Nanobody substitutions at the surface of ThiS

The target is ThiS from Cyanobacteriota, a small sulfur carrier protein in thiamine biosynthesis.

Target sequence: MKETMTVKVNGELKTCSSGLKLPQFLQAQGLNSRLIAIEYNGEILHHQFWETTEIQPGDILEIVTIVGGG

Starting nanobody: QWQLVESGGGLVQAGGSLRLSCTASGFTYSIARMGWYRQTAGNEREWVAFITRRGTTVYADSVKGRFTISRDNAKNTVYLQMNSLKPEDTAVYYCATRTAPGPPTTSWGQGTPVTVSS

Computed backbone of the complex, before any changes:
């Protein structure tokens, strides 16, 4: 198994550890999961699914900060 | 249940072109992204290109500018136009889908061999 993988985040390719679930990926990026919404491969990924979502090589993430009024 | 039907692989001379296609059927969830991985003998599968339902694309650096991915949502079909092929593009190409909503899952096709001769 590869130790690292590449994903696209907000238009930029990023390298991260393989096998991360989404919360661990966000923590590794220094992001507060309470303050963001995630579009995962073009679809909104509801928070209830984050813990069970393993990031895959080539995944496309758009991470958006929630700033009130949402 | 679900199926992924791939076509378009084969033998081609370096510098040539091939067009792969993959049609998805029988999925109970929306297919959020469709695309392609490839695998050479003795190596792990590596991603090549993906496209979302809305048309957002991503390409591996090794194929950028030579390969173009496109998608027909009405037919649940993804295409990979491979131009300027090189011997290092030789691999088994796997169609892959990742679903939504709900927990995302990945499904794989059987693979279609592509051989690029020099």
């Amino acid at each position: 198994m590869k130790e690292t993988m590449t994903v696209k985040v907000n238009g930029e390719l990023k390298t991260c550890s393989s096998g991360l679930k989404l919360p661990q990926f966000l923590q590794a990026q220094g992001l507060n999961s309470r303050l963001i919404a995630i579009e995962y491969n073009g679809e909104i990924l509801h928070h209830q699914f984050w813990e069970t979502t393993e990031i895959q090589p080539g995944d496309i993430l758009e991470i958006v900060t929630i700033v009130g009024g949402g | 249940q679900w199926q992924l039907v791939e076509s378009g692989g084969g033998l081609v001379q370096a510098g040539g072109s091939l067009r792969l296609s993959c049609t998805a059927s029988g999925f109970t969830y929306s297919i959020a992204r469709m695309g392609w991985y490839r695998q050479t003998a003795g190596n792990e599968r590596e991603w090549v290109a993906f496209i979302t339902r809305r048309g957002t694309t991503v390409y591996a650096d090794s194929v950028k500018g030579r390969f173009t991915i496109s998608r027909d949502n009405a037919k649940n079909t993804v295409y990979l136009q491979m131009n300027s092929l090189k011997p290092e593009d030789t691999a088994v190409y796997y169609c892959a889908t990742r679903t939504a909503p709900g927990p995302p899952t990945t499904s794989w096709g059987q693979g279609t061999p592509v051989t690029v001769s020099s």

The site consists mostly of target loops, including N41 to E43 and Q56 to I60, along with strand residues such as K8 and Y40 and the helical F49. Numbering is sequential along each chain and follows no antibody scheme. None of these binders has been made or tested; all structures and binding effects are predicted. Each variant is compared with its parent, the best design so far.

Variant 1. Is A32N in CDR1 predicted to benefit engagement of the target? Result: No, it is detrimental. The parent's alanine rests against target N41, whereas the asparagine variant cannot be placed reliably. A larger, more polar side chain may fit poorly against this loop.

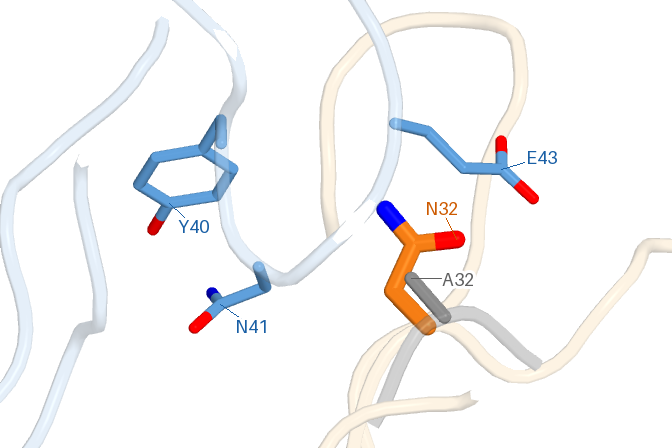
A32N, with the old side chain in gray, the new one in orange, and target Y40, N41 and E43 in blue. Here and below, any dashes link polar atoms that lie close in one sampled model; the text counts only contacts that most of the models share.

Variant 2. Does R53Q in CDR2 give a stronger, weaker or unchanged binder? Result: A weaker one, as modelled. Arginine forms a salt bridge with target E43, and with glutamine the binding pose becomes uncertain. Glutamine can hydrogen bond but is neutral, which suggests that the charge matters.

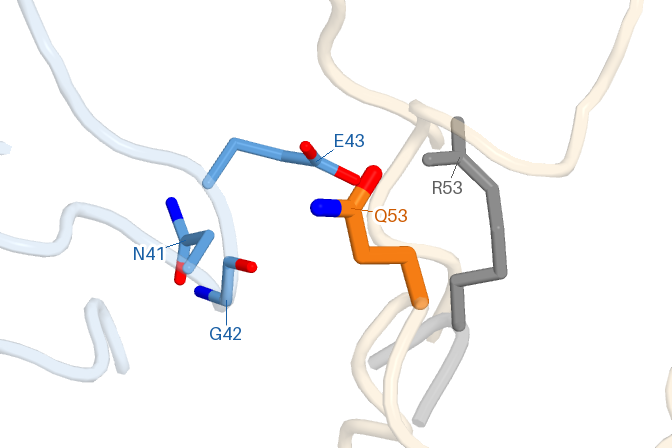
R53Q, laid onto the parent's pose, with target N41, G42 and E43.

Variant 3. What is T106D in CDR3 likely to do to binding? Result: Likely nothing, so the parent stays. Threonine has no steady partner on the target, and aspartate only grazes target Q56. Binder P104 loses contact with target L45 at no evident cost.

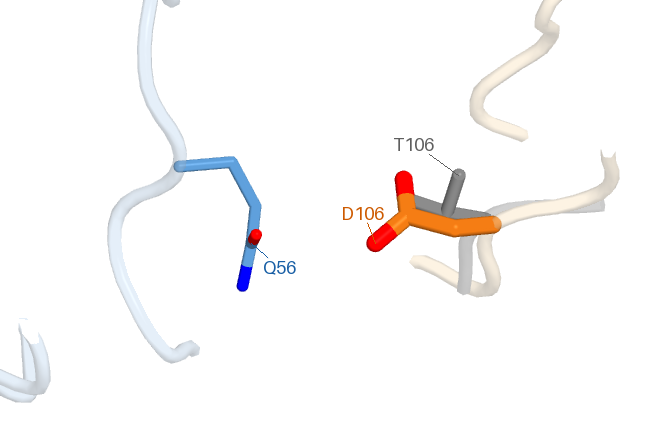
T106D beside target Q56.

Variant 4. What does A32Y do to predicted affinity? Result: It lowers it. With a phenol ring replacing the small side chain that meets target N41, no dependable complex emerges. As with asparagine, room may be lacking.

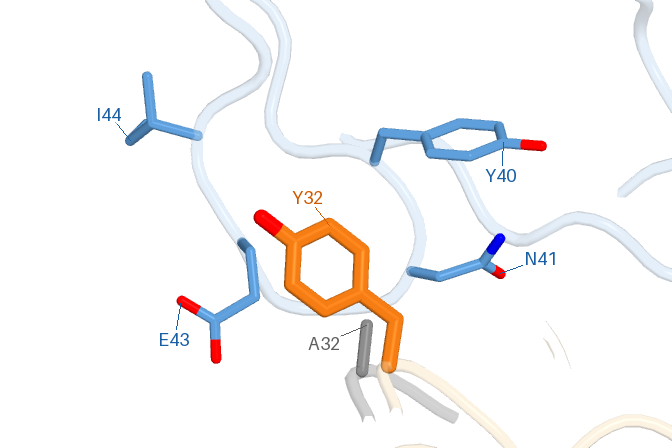
A32Y with target Y40, N41, E43 and I44.

Variant 5. Can R98A in CDR3 be expected to help engage the target? Result: No, it is detrimental. Arginine lies against target Y40 and hydrogen bonds to it and to the backbone of target E54. Alanine has neither the reach nor the donor groups for this, and the variant has no well-defined pose.

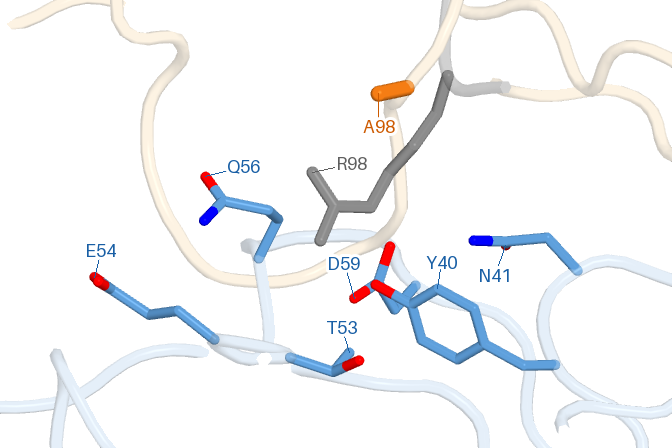
R98A, superimposed on the parent's pose, with target Y40, E54, Q56 and D59.

Variant 6. Is S30L in CDR1 computed to make binding stronger, weaker or no different? Result: Stronger, and S30L is carried forward. Serine makes no consistent contact, while leucine reaches target E43, plausibly covering the nonpolar part of its side chain. Binder R33 trades a hydrogen bond to the target G58 backbone for one to N41. Binder W47 gains a hydrogen bond to target T6 and contact with L13, so the benefit may extend across the interface.

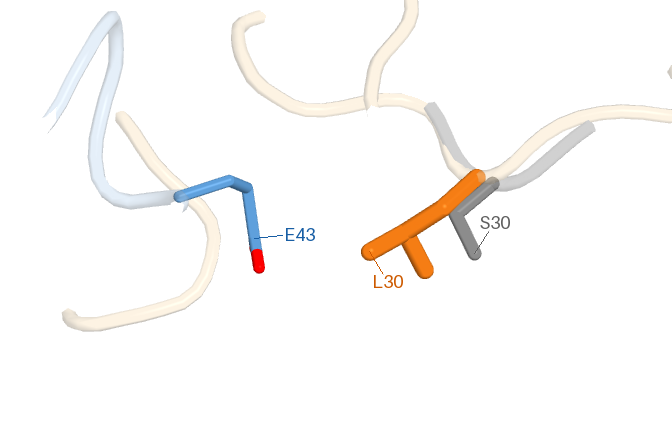
S30L beside target E43.

Variant 7. How is L30Y likely to affect binding? Result: It likely diminishes it greatly. Tyrosine keeps the contact with target E43 and adds a hydrogen bond to it. However, binder R33 switches its hydrogen bond back to target G58, and binder Y37 and W47 lose theirs to the target P57 backbone and T6, respectively. Accommodating the ring may unsettle distant contacts.

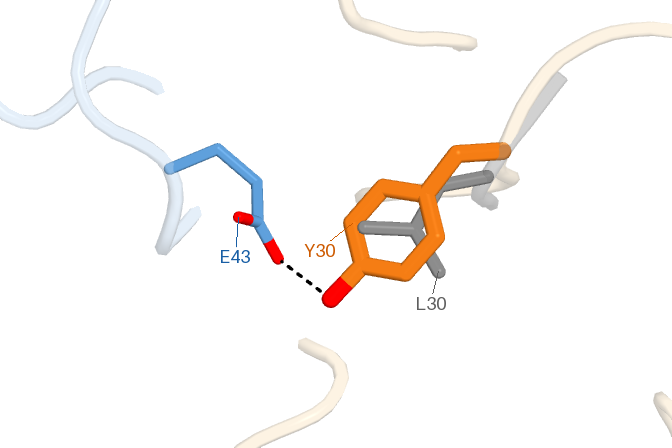
L30Y beside target E43.

Variant 8. What happens to modelled affinity with R54I in CDR2? Result: It falls. Arginine pairs with target E39 in a salt bridge, while isoleucine merely brushes E39 and G42. As at binder position 53, an acidic neighbor seems to favor a positive charge.

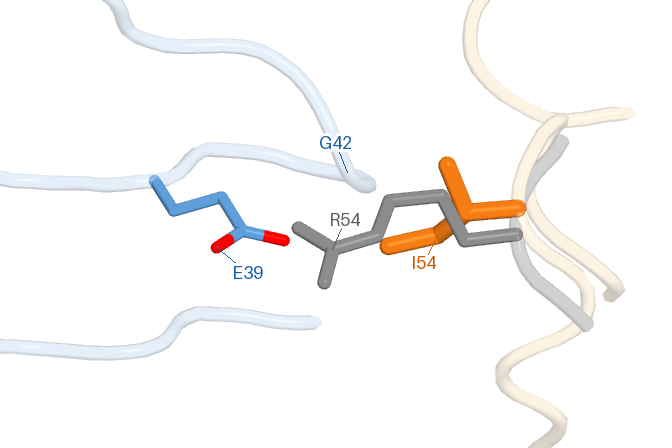
R54I with target E39 and G42.

Variant 9. Do the predictions count A32S as beneficial? Result: No, it is strongly detrimental. Serine retains alanine's contact with target N41 and also meets E43. Binder R33 gains a hydrogen bond to the target G58 backbone, while binder W47 loses its bond to target T6. A hydroxyl may be costly to bury here, but the contacts do not explain so large a drop.

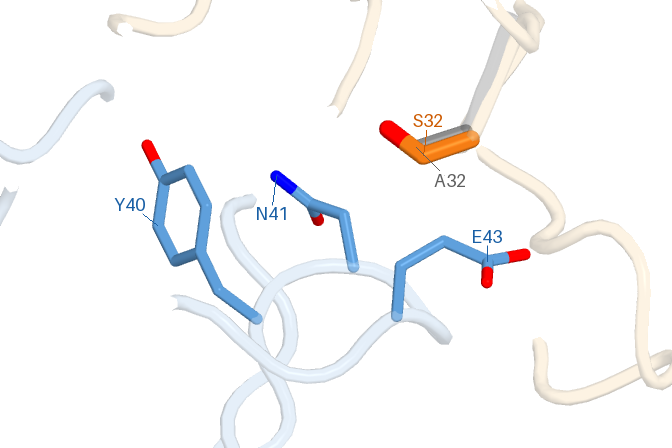
A32S with target Y40, N41 and E43.

Variant 10. Does T106N sort as stronger, weaker or unchanged? Result: Predicted binding is much weaker. In this parent, threonine just skims target Q56, yet asparagine leaves the complex poorly defined. That faint contact does not account for the loss, especially as aspartate is tolerated in the earlier parent.

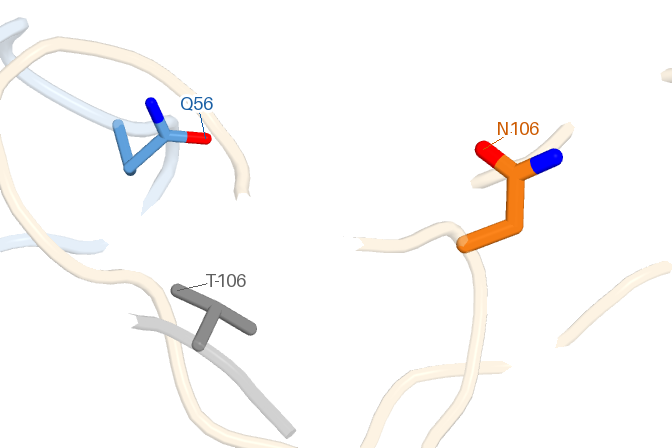
T106N, laid onto the parent's pose, beside target Q56.

Variant 11. What is the likely effect of V58L in CDR2? Result: It likely diminishes binding. Valine sits against target K8 and I60, and leucine touches both plus G58. Binder P101 gains contact with target E43, and binder R33 shifts its hydrogen bond from target N41 to the G58 backbone. Binder W47 leaves target L13 and exchanges its hydrogen bond to T6 for simple packing. The longer side chain may nudge its neighbors out of place.

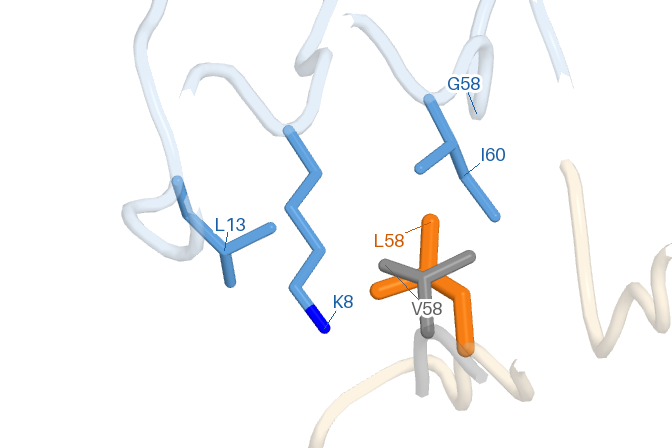
V58L with target K8, L13, G58 and I60.

Variant 12. What does V58A do to computed affinity? Result: It lowers it. Alanine still meets target K8 and I60, so the contacts alone offer no explanation. It presumably fills the space less completely than valine.

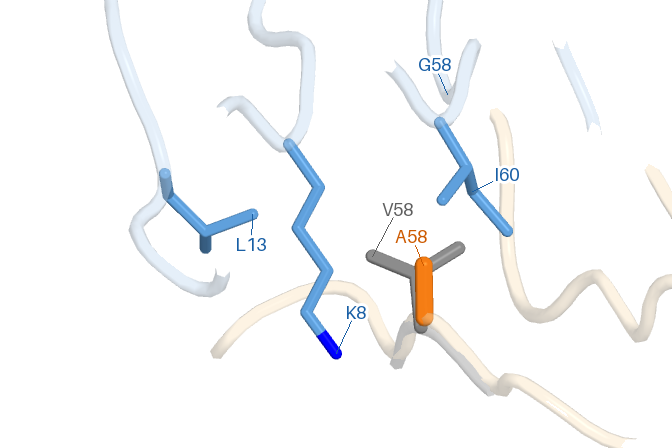
V58A with target K8, L13, G58 and I60.

Variant 13. Should V58F be expected to improve engagement? Result: No, it is highly detrimental. Valine's fit against target K8 and I60 gives way to an uncertain pose. Taken with leucine and alanine, this suggests a narrow size preference.

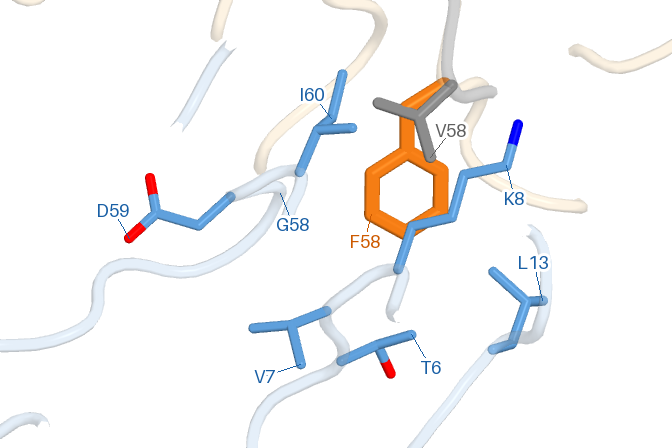
V58F with target T6, K8, L13, G58 and I60.

Variant 14. Is the G102P variant, altered in CDR3, a stronger, weaker or equal binder? Result: It is predicted to be much stronger, and G102P joins S30L in the parent. Glycine makes only glancing contact with target L45 and F49, whereas proline settles against F49. Binder P101 now meets both target residues, while binder P103 leaves F49. Proline rings pack well on aromatic faces, and a stiffer backbone may also hold the loop in a suitable shape.

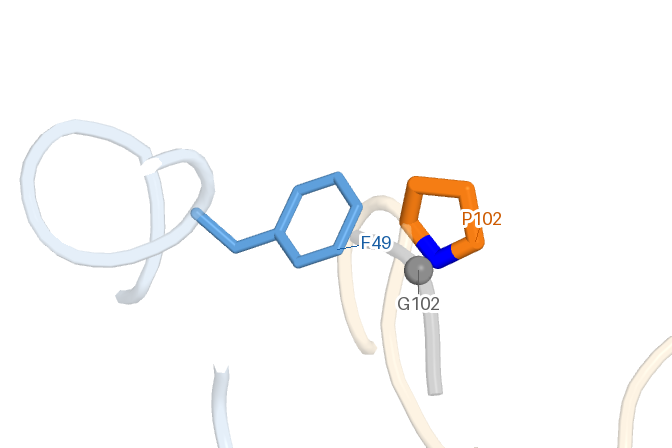
G102P beside target F49.

Variant 15. What is V58E likely to do to binding? Result: Likely diminish it sharply. Valine lies on target K8 and I60, and although glutamate could in principle pair with the lysine, no reliable arrangement appears. This spot seems to prefer compact, nonpolar contact.

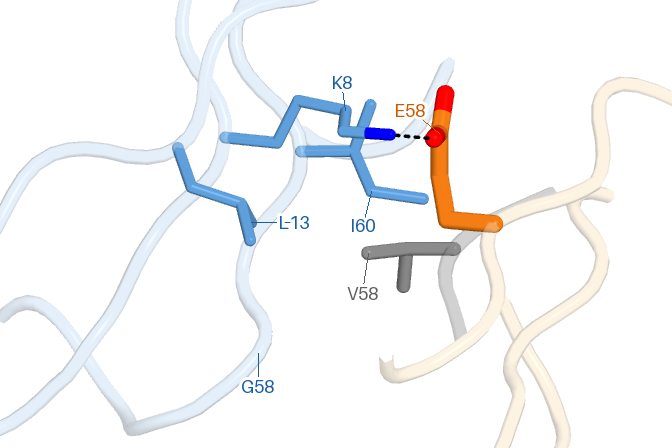
V58E with target K8, L13, G58 and I60.

Variant 16. What does R98A do to predicted affinity in the current parent? Result: It lowers it greatly. Here arginine hydrogen bonds to target Y40 and the E54 backbone, leans on Q56 and forms a salt bridge with D59. Alanine again leaves the pose unresolved, consistent with arginine serving as an anchor.

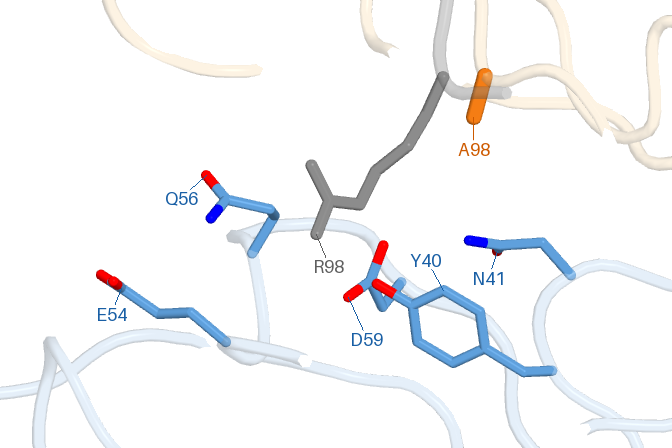
R98A with target Y40, E54, Q56 and D59.

Variant 17. Is R33Y in CDR1 modelled as beneficial for engagement? Result: No, it is severely detrimental. Arginine hydrogen bonds to target N41 and forms a salt bridge with D59. Tyrosine still touches N41, reaches target I60 and bonds to the G58 backbone, but cannot supply the charge. Binder A32 moves from target N41 to G42 and E43, and binder T52 gains target I60. Binder L30 loses target E43, and binder E44 loses its bond to the target M1 backbone. The new contacts apparently cannot offset the losses.

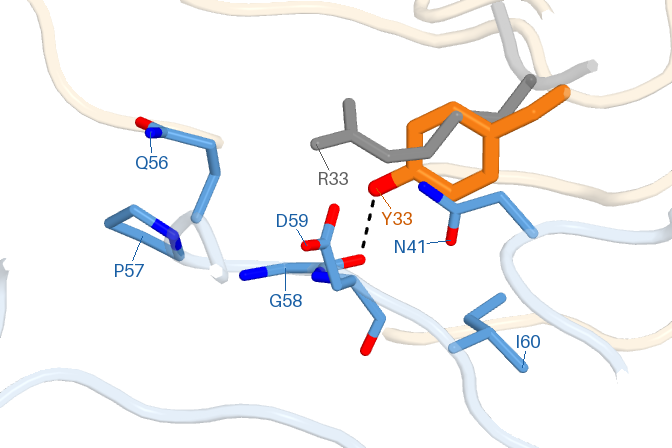
R33Y with target N41, G58, D59 and I60.

The best design overall is S30L/G102P, which has a confidently modelled interface and is predicted to bind far better than the start.

Final sequence: QWQLVESGGGLVQAGGSLRLSCTASGFTYLIARMGWYRQTAGNEREWVAFITRRGTTVYADSVKGRFTISRDNAKNTVYLQMNSLKPEDTAVYYCATRTAPPPPTTSWGQGTPVTVSS

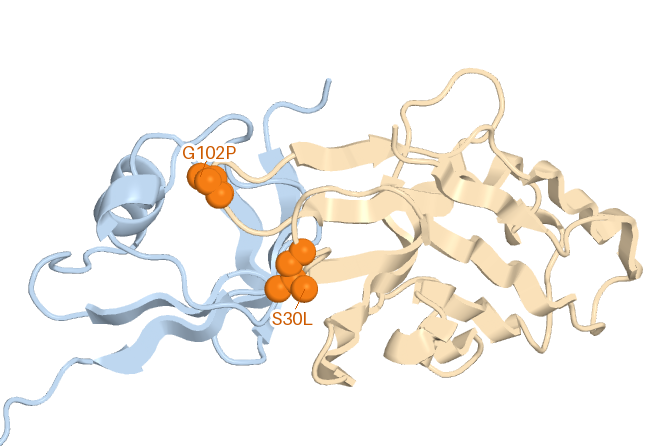
The final complex, with the target in pale blue, the binder in pale orange and the S30L/G102P side chains as orange spheres.

What does this target want from a binder? The predictions favor arginines facing its acidic residues: binder R33 and R98 at target D59, and binder R53 at target E43. Binder R54 is also preferred to isoleucine, although its salt bridge to target E39 is not among the final contacts.

Around these charges, they favor closely fitted nonpolar side chains: leucine at binder position 30 against target E43, alanine at 32 against target N41, valine at 58 against target K8 and I60, and proline at 102 against target F49. The binder's framework W47 also covers target L13, P57 and G58, though no variant tests it directly.

The predictions argue against removing those arginines, adding size or polarity at 32, resizing or charging 58, and placing tyrosine at 30 or asparagine at 106. An added local contact is best judged by what happens to the rest of the interface.